The target is the crossover junction endodeoxyribonuclease RuvC from Acidiphilium cryptum.

Target sequence: MPIRARIIGIDPGLRFTGFGIIEADGNRLRHVADGVIATDGAAAVAERLHTLDAALARLLATYAPDHAAVEETYVNRNATATLKLGYARGVALLAPARAGIAVAEYGAKTVKRAVVGTGAAEKDQVALMVRRLLPGAAITRADAADALAVAICHAHHLATASRVPAA

Starting nanobody, numbered sequentially along the chain: EVQLVESGGGLVQAGGSLRLSCAASGSSISGYDLRWYRQAPGKQRELVASIYSTGRTRYVDSVKGRFTISRDNAENTLYLQMNSLKPEDTAVYYCWDGIGLSGSGNYWGQGTQVTVSS

The two are predicted to dock like this:
């Protein structure tokens, strides 16, 4: 039977978190929603994380995805930025897990390969291919395009995993 | 989802007061983190005040002690009480829940104009 799954992709960030929601029906992808969660840059980290968590909980309740996919965004040399990203990633993993939603994580190269065909793709190439794979989506933010790319990556992995090998 | 419409702006002399309203429709604002922003001519939009779903509030330093953000869940409305207004408070004021859905056109409503004359 064809697998129909609703997937939320999440691109975590403490100031801005991208989200993208798609439906996968076999090999067919359909855009549902996308956007960005913004936090108060002047607020303490705990308040910003509370904002992110509350917003994710609302999105999960509204769209009821079956799967969540979160990008492993890597920040090499800036210890402060790495720590802040780690905080946001923790919330992005916990919120869907707490809702009983299956959570998968993907590295940046894996996401790029799934969408563009190469792990070395530029951000603009990822965004262009996301728009081609999801016709009719009015994607206006790079964070949202990245989140949709994560969701597409997961959809491709689900399609591959759902195939039954010949006996 | 939630649609937010600002009102209550106007022309006021320095030292005066205004109360802005942000009427919500589509769903209850209880449980939302809500914010007021403002944008002066030629400047970037800036956060003014926040009210969290917990009821806690925060303000930028330039408005502390003068502005009060509040929420009335029964009326499904967010407020900004602005006292001791200064000419630098002149701006278009917007309310927003921090979630920007793509394809919804303009996230920001029309806003409400506040003009403070000296």
């Amino acid at each position: 039977m064809p697998i129909r799954a609703r997937i939320i992709g999440i691109d975590p960030g403490l100031r801005f978190t991208g989200f993208g929601i798609i439906e996968a029906d076999g090999n067919r992808l359909r855009h549902v929603a996308d956007g960005v969660i913004a936090t108060d840059g002047a607020a303490a980290v705990a308040e910003r994380l509370h904002t992110l968590d509350a917003a994710l909980a609302r999105l999960l309740a509204t769209y009821a995805p079956d799967h969540a996919a979160v990008e492993e965004t890597y920040v090499n040399r800036n210890a402060t930025a790495t720590l802040k990203l780690g905080y946001a990633r923790g919330v992005a993993l916990l919120a869907p897990a707490r809702a009983g939603i299956a959570v998968a994580e993907y590295g940046a190269k894996t996401v790029k390969r799934a969408v563009v065909g190469t792990g070395a793709a530029e951000k603009d190439q990822v965004a262009l291919m996301v728009r081609r794979l999801l016709p009719g989506a009015a994607i206006t933010r790079a964070d949202a395009a990245d989140a949709l790319a994560v969701a597409i990556c997961h959809a491709h992995h689900l399609a591959t995993a759902s195939r039954v090998p010949a006996a | 989802e939630v649609q937010l419409v600002e009102s209550g702006g106007g022309l006021v002399q320095a030292g005066g007061s205004l109360r802005l309203s942000c009427a919500a429709s589509g769903s209850s604002i209880s449980g939302y983190d809500l914010r007021w922003y403002r944008q002066a001519p030629g400047k970037q939009r800036e956060l003014v005040a926040s009210i969290y779903s917990t009821g806690r509030t925060r303000y930028v330093d330039s408005v502390k002690g003068r502005f009060t953000i509040s929420r009335d869940n029964a009326e499904n409305t967010l407020y900004l009480q602005m006292n001791s207004l200064k000419p630098e408070d002149t701006a278009v004021y917007y309310c927003w829940d921090g979630i920007g859905l793509s394809g919804s056109g303009n996230y920001w409503g029309q806003g409400t104009q506040v003009t403070v004359s000296s």

All structures and outcomes here are computed predictions, untested by experiment.

Is the binder mutation p.Ser27Trp favourable for binding the target?

Prediction: Neutral. In CDR1, Ser27 has no steady contact, whereas tryptophan lies against Arg58 on a target helix. Aromatic rings suit arginine's flat guanidinium group, but this contact alone brings no clear gain. The starting nanobody remains the working design.

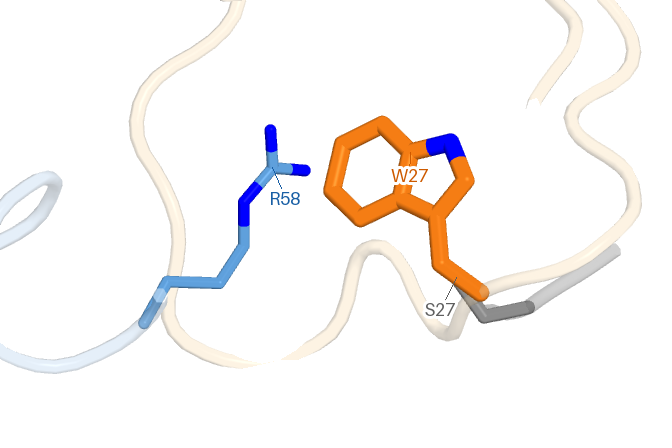
p.Ser27Trp beside target Arg58, with old side chains gray, new ones orange and target residues blue. These views use one predicted model apiece and draw its polar contacts as dashes; the text follows the consensus of the predictions, so the two can differ.

Does a candidate with p.Gly31Ser and p.Tyr32Lys retain, exceed or fall short of the working design's binding?

Prediction: It falls short, and cannot be placed reliably. In CDR1, Gly31 grazes target Arg58 and Tyr32 rests against it. Lysine may be repelled by that arginine, though the serine could also contribute. Neither is kept.

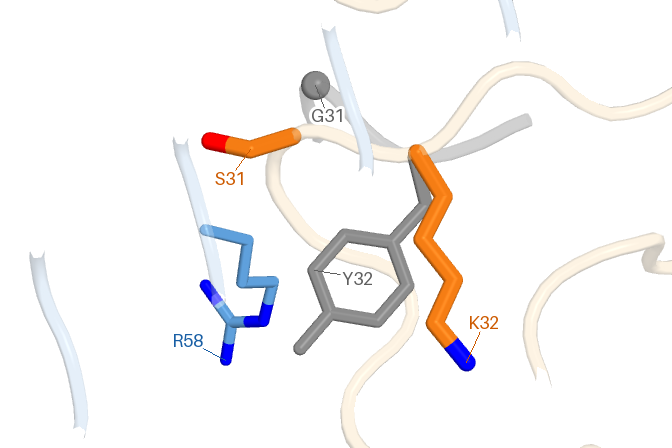
p.Tyr32Lys and p.Gly31Ser near target Arg58.

Is binding preserved with p.Thr54Ser, p.Gly98Leu and p.Ser102Glu?

Prediction: No, it is reduced, leaving the binding mode uncertain. Originally, CDR2's Thr54 brushes target His50, while in CDR3 Gly98 pairs backbones with target Ala38 and Ser102 hydrogen-bonds to target Asp34. Glutamate beside that aspartate is a plausible, unproven culprit. All are dropped.

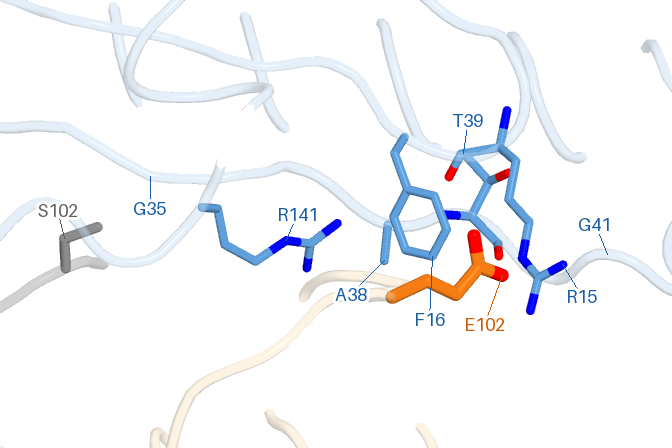
p.Ser102Glu overlaid on the earlier pose, with target residues including Gly35 and Arg141.

Would p.Gly98Arg with p.Gly103Arg be a favourable change?

Prediction: No, unfavourable, and no dependable pose emerges. These CDR3 glycines supply the backbone bond to target Ala38 and a light touch on target Ala138. Long, charged replacements may be hard to accommodate, so the glycines stay.

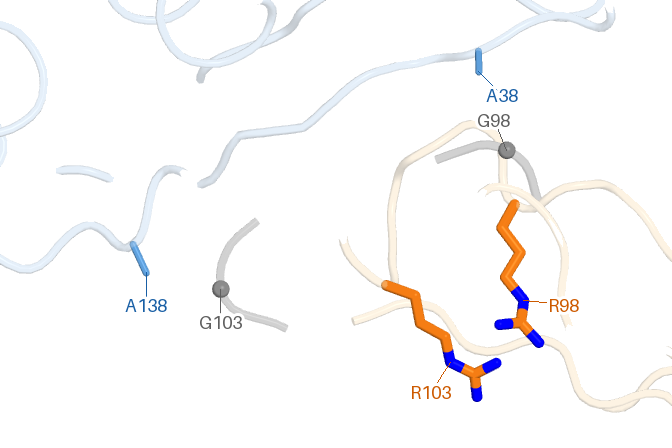
p.Gly98Arg and p.Gly103Arg with target Ala38 and Ala138.

How does a candidate combining p.Ser27Trp, p.Gly98Val and p.Gly100Arg compare with the working design?

Prediction: It exceeds it. Val98 and Arg100 keep the glycines' backbone bonds to target Ala38 and Val36, adding packing against target Thr51 and Val36 respectively. Binder Trp27 and Ile99 both gain contact with target Arg58. Tryptophan alone was neutral, suggesting that the fuller CDR3 packing helps, though no single mutation can be credited. This becomes the working design.

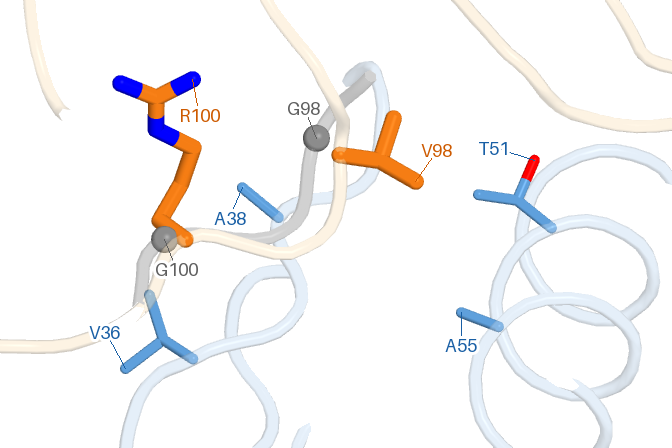
p.Gly100Arg and p.Gly98Val among target Val36, Ala38, Thr51 and Ala55.

Does binding survive p.Asp33Ser, p.Leu101Arg and p.Ser102His?

Prediction: It is greatly reduced, with no trustworthy placement. In the working design, CDR1's Asp33 hydrogen-bonds to target Thr51, CDR3's Leu101 rests on target Phe19, and Ser102 bonds to target Asp34. Disturbing polar and hydrophobic contacts together may be too much. The candidate is discarded.

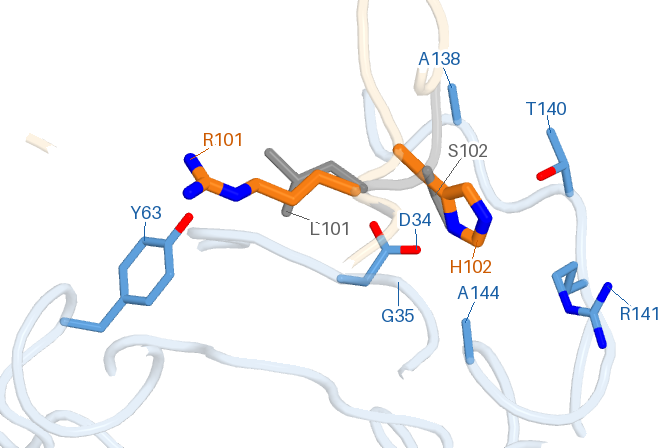
p.Ser102His and p.Leu101Arg near target Asp34, Tyr63 and Arg141.

Is p.Tyr107Trp a favourable mutation?

Prediction: Neither favourable nor harmful. This CDR3 position trades a glancing contact with target Arg141 for one with target Val36. It seems too peripheral for a larger ring to matter, and tyrosine stays.

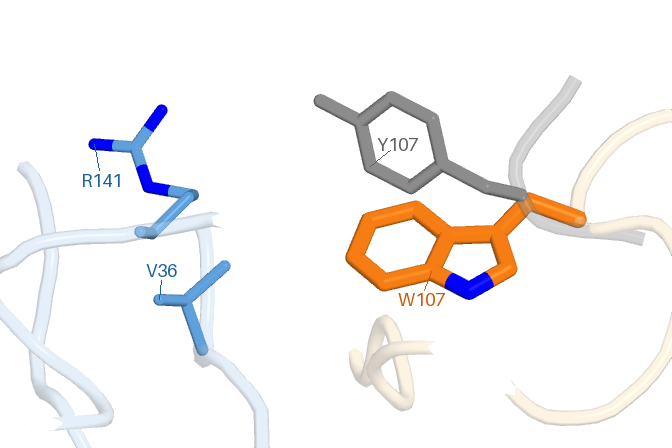
p.Tyr107Trp with target Val36 and Arg141.

Does a candidate with p.Asp97Glu, p.Arg100Lys and p.Leu101Ile match, exceed or fall short of the working design?

Prediction: It falls short, and its pose is unresolved. The original CDR3 residues form a salt bridge with target Arg58 (Asp97) and pack against target Val36 (Arg100) and Phe19 (Leu101). Each swap conserves chemical character, so length and shape probably matter somewhere here. None is adopted.

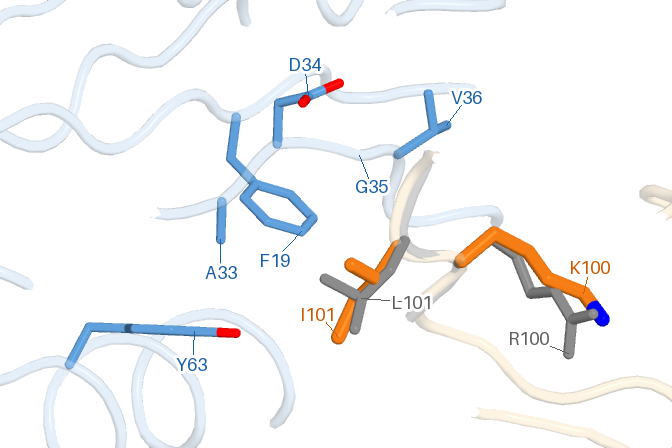
p.Arg100Lys and p.Leu101Ile near target Phe19, Val36 and Tyr63.

Is binding preserved with p.Asp33Gly and p.Asp97Gly?

Prediction: No, it drops sharply, and the complex cannot be modelled with confidence. Glycine can supply neither Asp33's side-chain hydrogen bond to target Thr51 nor Asp97's salt bridge to target Arg58, and it may also loosen the loops. Both aspartates stay.

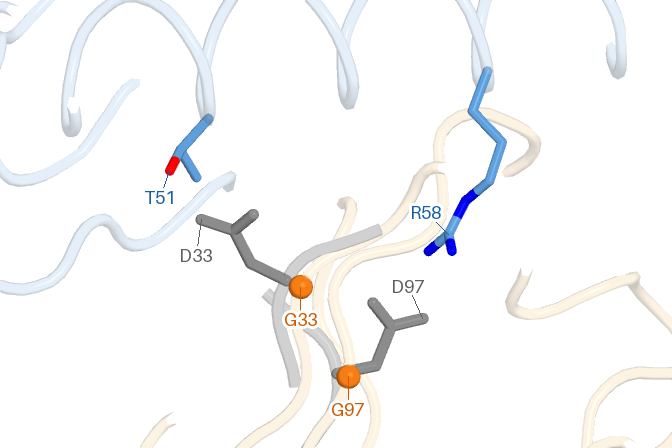
p.Asp33Gly and p.Asp97Gly overlaid on the earlier pose, with target Thr51 and Arg58.

Does p.Ser102Leu favour binding?

Prediction: No, it is unfavourable. Leucine keeps the backbone bond to target Asp34 and packs against target Gly35 and Arg141, but loses serine's additional hydrogen bond and packing with Asp34. A small hydroxyl side chain apparently suits this acidic spot better, and serine stays.

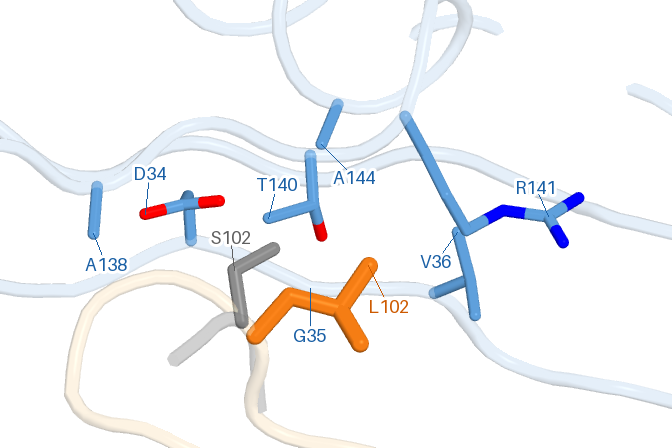
p.Ser102Leu among target Asp34, Gly35 and Arg141.

Where does a candidate with p.Asp33Tyr and p.Leu101Phe stand against the working design?

Prediction: It retains about the same binding. Tyr33 gives up the hydrogen bond to target Thr51 but packs on that residue and target Asp40. Phe101 extends leucine's contact with target Phe19 to target Ala33, Leu59 and Tyr63. Gains and losses may cancel, and the working design stands.

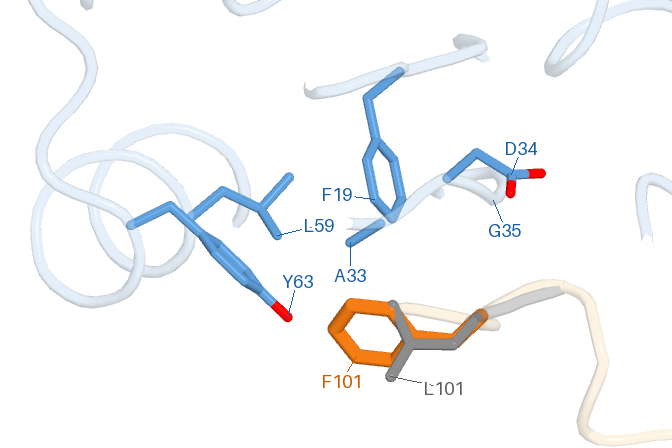
p.Leu101Phe among target Phe19, Ala33, Leu59 and Tyr63.

Is binding maintained with p.Trp27Thr, p.Arg100Ile and p.Gly103Ile?

Prediction: No, it is much reduced, with no convincing pose. The mutations remove the ring lying on target Arg58, replace the arginine on target Val36, and add bulk beside target Ala138. Branched isoleucines might strain CDR3, but the causes cannot be separated. None is kept.

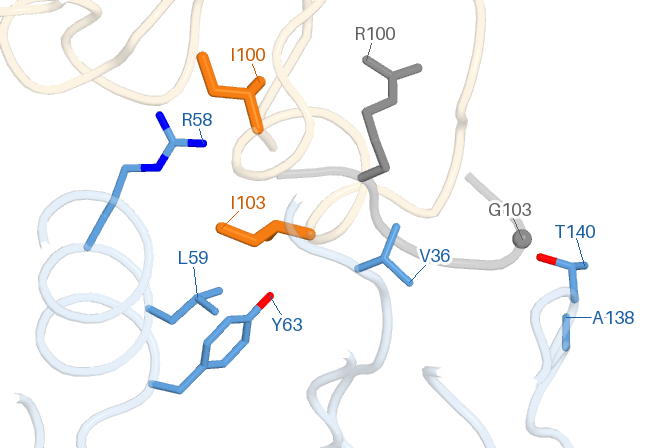
p.Arg100Ile and p.Gly103Ile overlaid on the earlier pose, with target residues including Val36 and Ala138.

Are p.Ser102Ala and p.Tyr107Ile favourable together?

Prediction: No, unfavourable, and the placement becomes unclear. Tyr107 only skims target Arg141, whereas Ser102 hydrogen-bonds to target Asp34. Losing serine's hydroxyl would fit the earlier leucine result, although isoleucine may share the blame. Both are dropped.

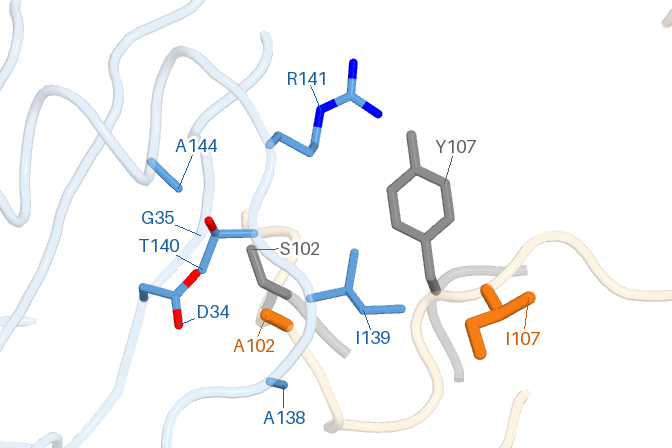
p.Ser102Ala and p.Tyr107Ile near target Asp34 and Arg141.

Does the p.Ile99Pro candidate retain, exceed or fall short of the working design's binding?

Prediction: It falls far short, with no reliable binding mode. CDR3's Ile99 nestles between the target's strand residue Phe19 and helix residues Ala55, Arg58 and Leu59. Proline probably underfills this largely hydrophobic space and distorts the neighbouring backbone pairing. Isoleucine stays.

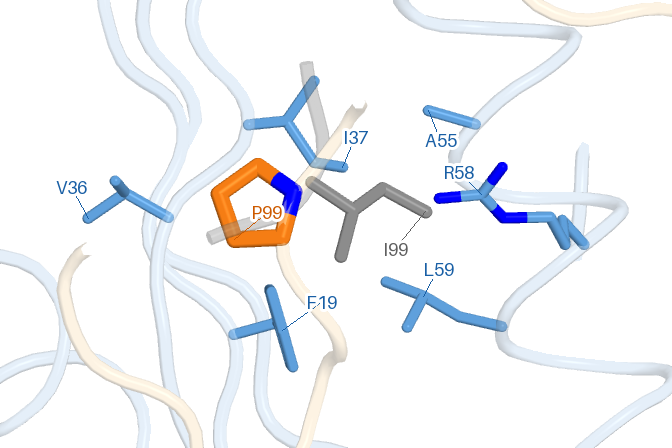
p.Ile99Pro overlaid on the earlier pose, among target Phe19, Ala55, Arg58 and Leu59.

Is binding preserved with p.Tyr32Val and p.Tyr52Phe?

Prediction: Preserved and greatly improved. Val32 keeps tyrosine's contact with target Arg58 and adds target Ala54, while binder Ser28 gains a backbone hydrogen bond to that arginine. In CDR2, Phe52 still packs against target Asp40 and Glu47, but loses the hydrogen bond to Asp40 and contact with target Ala43. Compact valine may seat CDR1 better against the helix. The pair enters the working design.

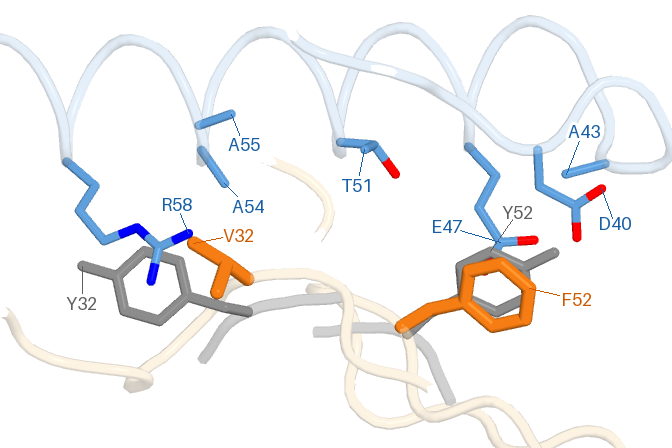
p.Tyr52Phe and p.Tyr32Val near target Asp40, Glu47, Ala54 and Arg58.

Would p.Ser28Pro with p.Arg100Phe favour binding?

Prediction: No, the pair is unfavourable. Pro28 and Phe100 preserve the backbone bonds to target Arg58 and Val36, but position 100's packing shifts from Val36 to target Arg141. That shift, or a stiffer CDR1, could be responsible; the contacts do not settle it. Neither is adopted.

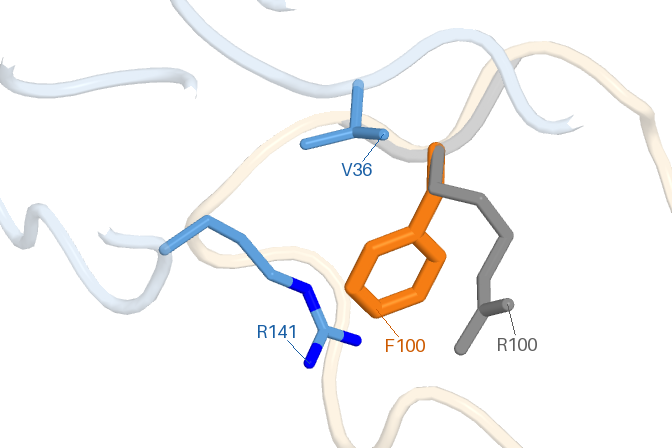
p.Arg100Phe with target Val36 and Arg141.

How does a candidate with p.Ile29Pro, p.Ser53Leu and p.Leu101Glu compare with the working design?

Prediction: It falls short. Position 29 loses its faint contact with target Arg58, and binder Ser28 loses its bond there. CDR2's Leu53 merely brushes target His50, to which serine hydrogen-bonds. Glu101 still touches target Phe19 and bonds to target Tyr63, but puts charge in a hydrophobic patch. Binder Arg58 gains packing on target Ala43, while binder Arg100 nears the like-charged target Arg141. The losses seem to dominate, and the candidate is set aside.

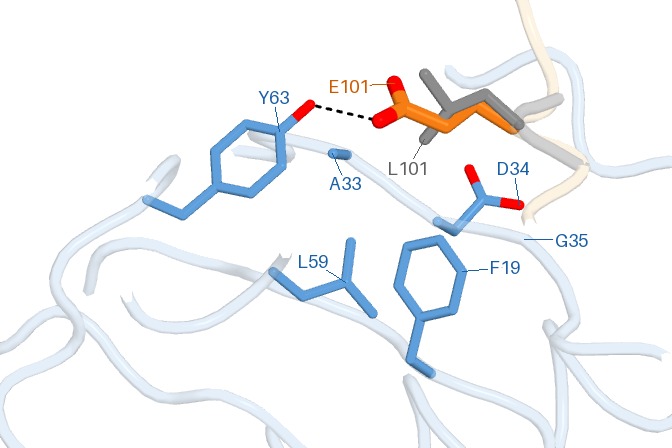
p.Leu101Glu near target Phe19, Leu59 and Tyr63.

Is binding preserved with p.Phe52Tyr?

Prediction: Preserved and improved. The restored hydroxyl hydrogen-bonds to Asp40 in a target loop, while the ring keeps its packing on target Asp40 and Glu47. Binder Ser53 also gains a bond to the backbone of target Thr51. Since tyrosine does better here, the earlier large gain probably came from Val32. This reversion is kept.

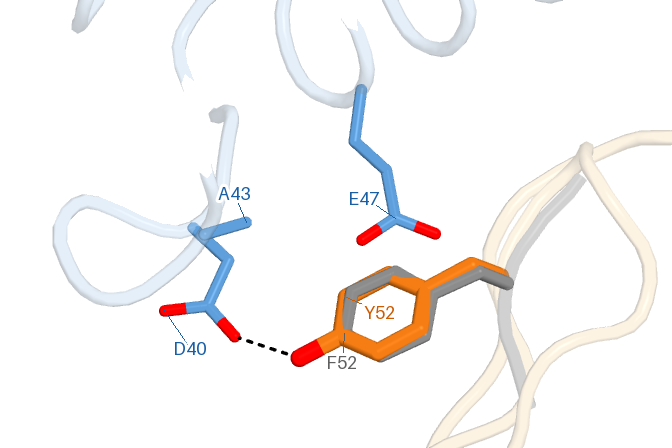
p.Phe52Tyr with target Asp40, Ala43 and Glu47.

The best design overall carries p.Ser27Trp, p.Tyr32Val, p.Gly98Val and p.Gly100Arg. It has a confidently modelled interface and is predicted to bind far better than the starting nanobody.

Final sequence: EVQLVESGGGLVQAGGSLRLSCAASGWSISGVDLRWYRQAPGKQRELVASIYSTGRTRYVDSVKGRFTISRDNAENTLYLQMNSLKPEDTAVYYCWDVIRLSGSGNYWGQGTQVTVSS

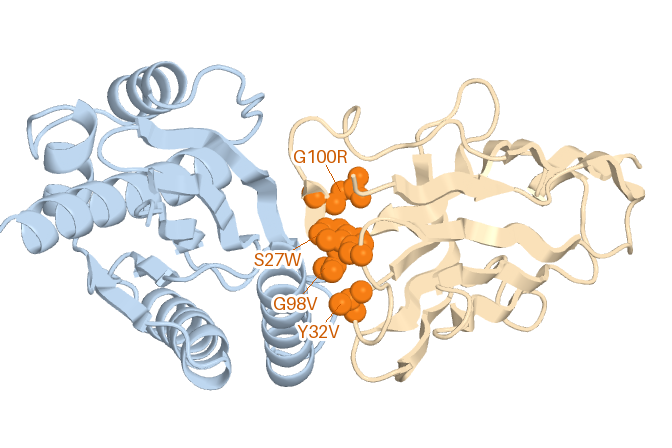
The final complex, with the target pale blue, the binder pale orange and side chains that differ from the start as orange spheres.

Against this target, the predictions favour a CDR3 whose positions 98, 100 and 102 pair backbones with the target strand at Ala38, Val36 and Asp34. The preferred binder side chains are valine at 98 and arginine at 100 (tried as a set), hydrophobic isoleucine at 99, leucine or possibly phenylalanine at 101, and small, polar serine at 102.

Along the target helix, they favour compact valine at binder position 32, with Asp97 and the Ser28 backbone engaging target Arg58; Trp27 fits there but adds little alone. Binder Asp33 and Ser53 provide hydrogen bonds to target Thr51 and His50. The target's acidic Asp40 and Glu47 suit a tyrosine at binder position 52, flanked by salt bridges from binder Arg58 and Arg56.

The predictions argue against proline at 99, losing the hydroxyl at 52 or 102, and stripping both aspartates at 33 and 97. Charge at 32 or 101 and bulk at 103 also look best avoided, though these were tried only alongside other mutations.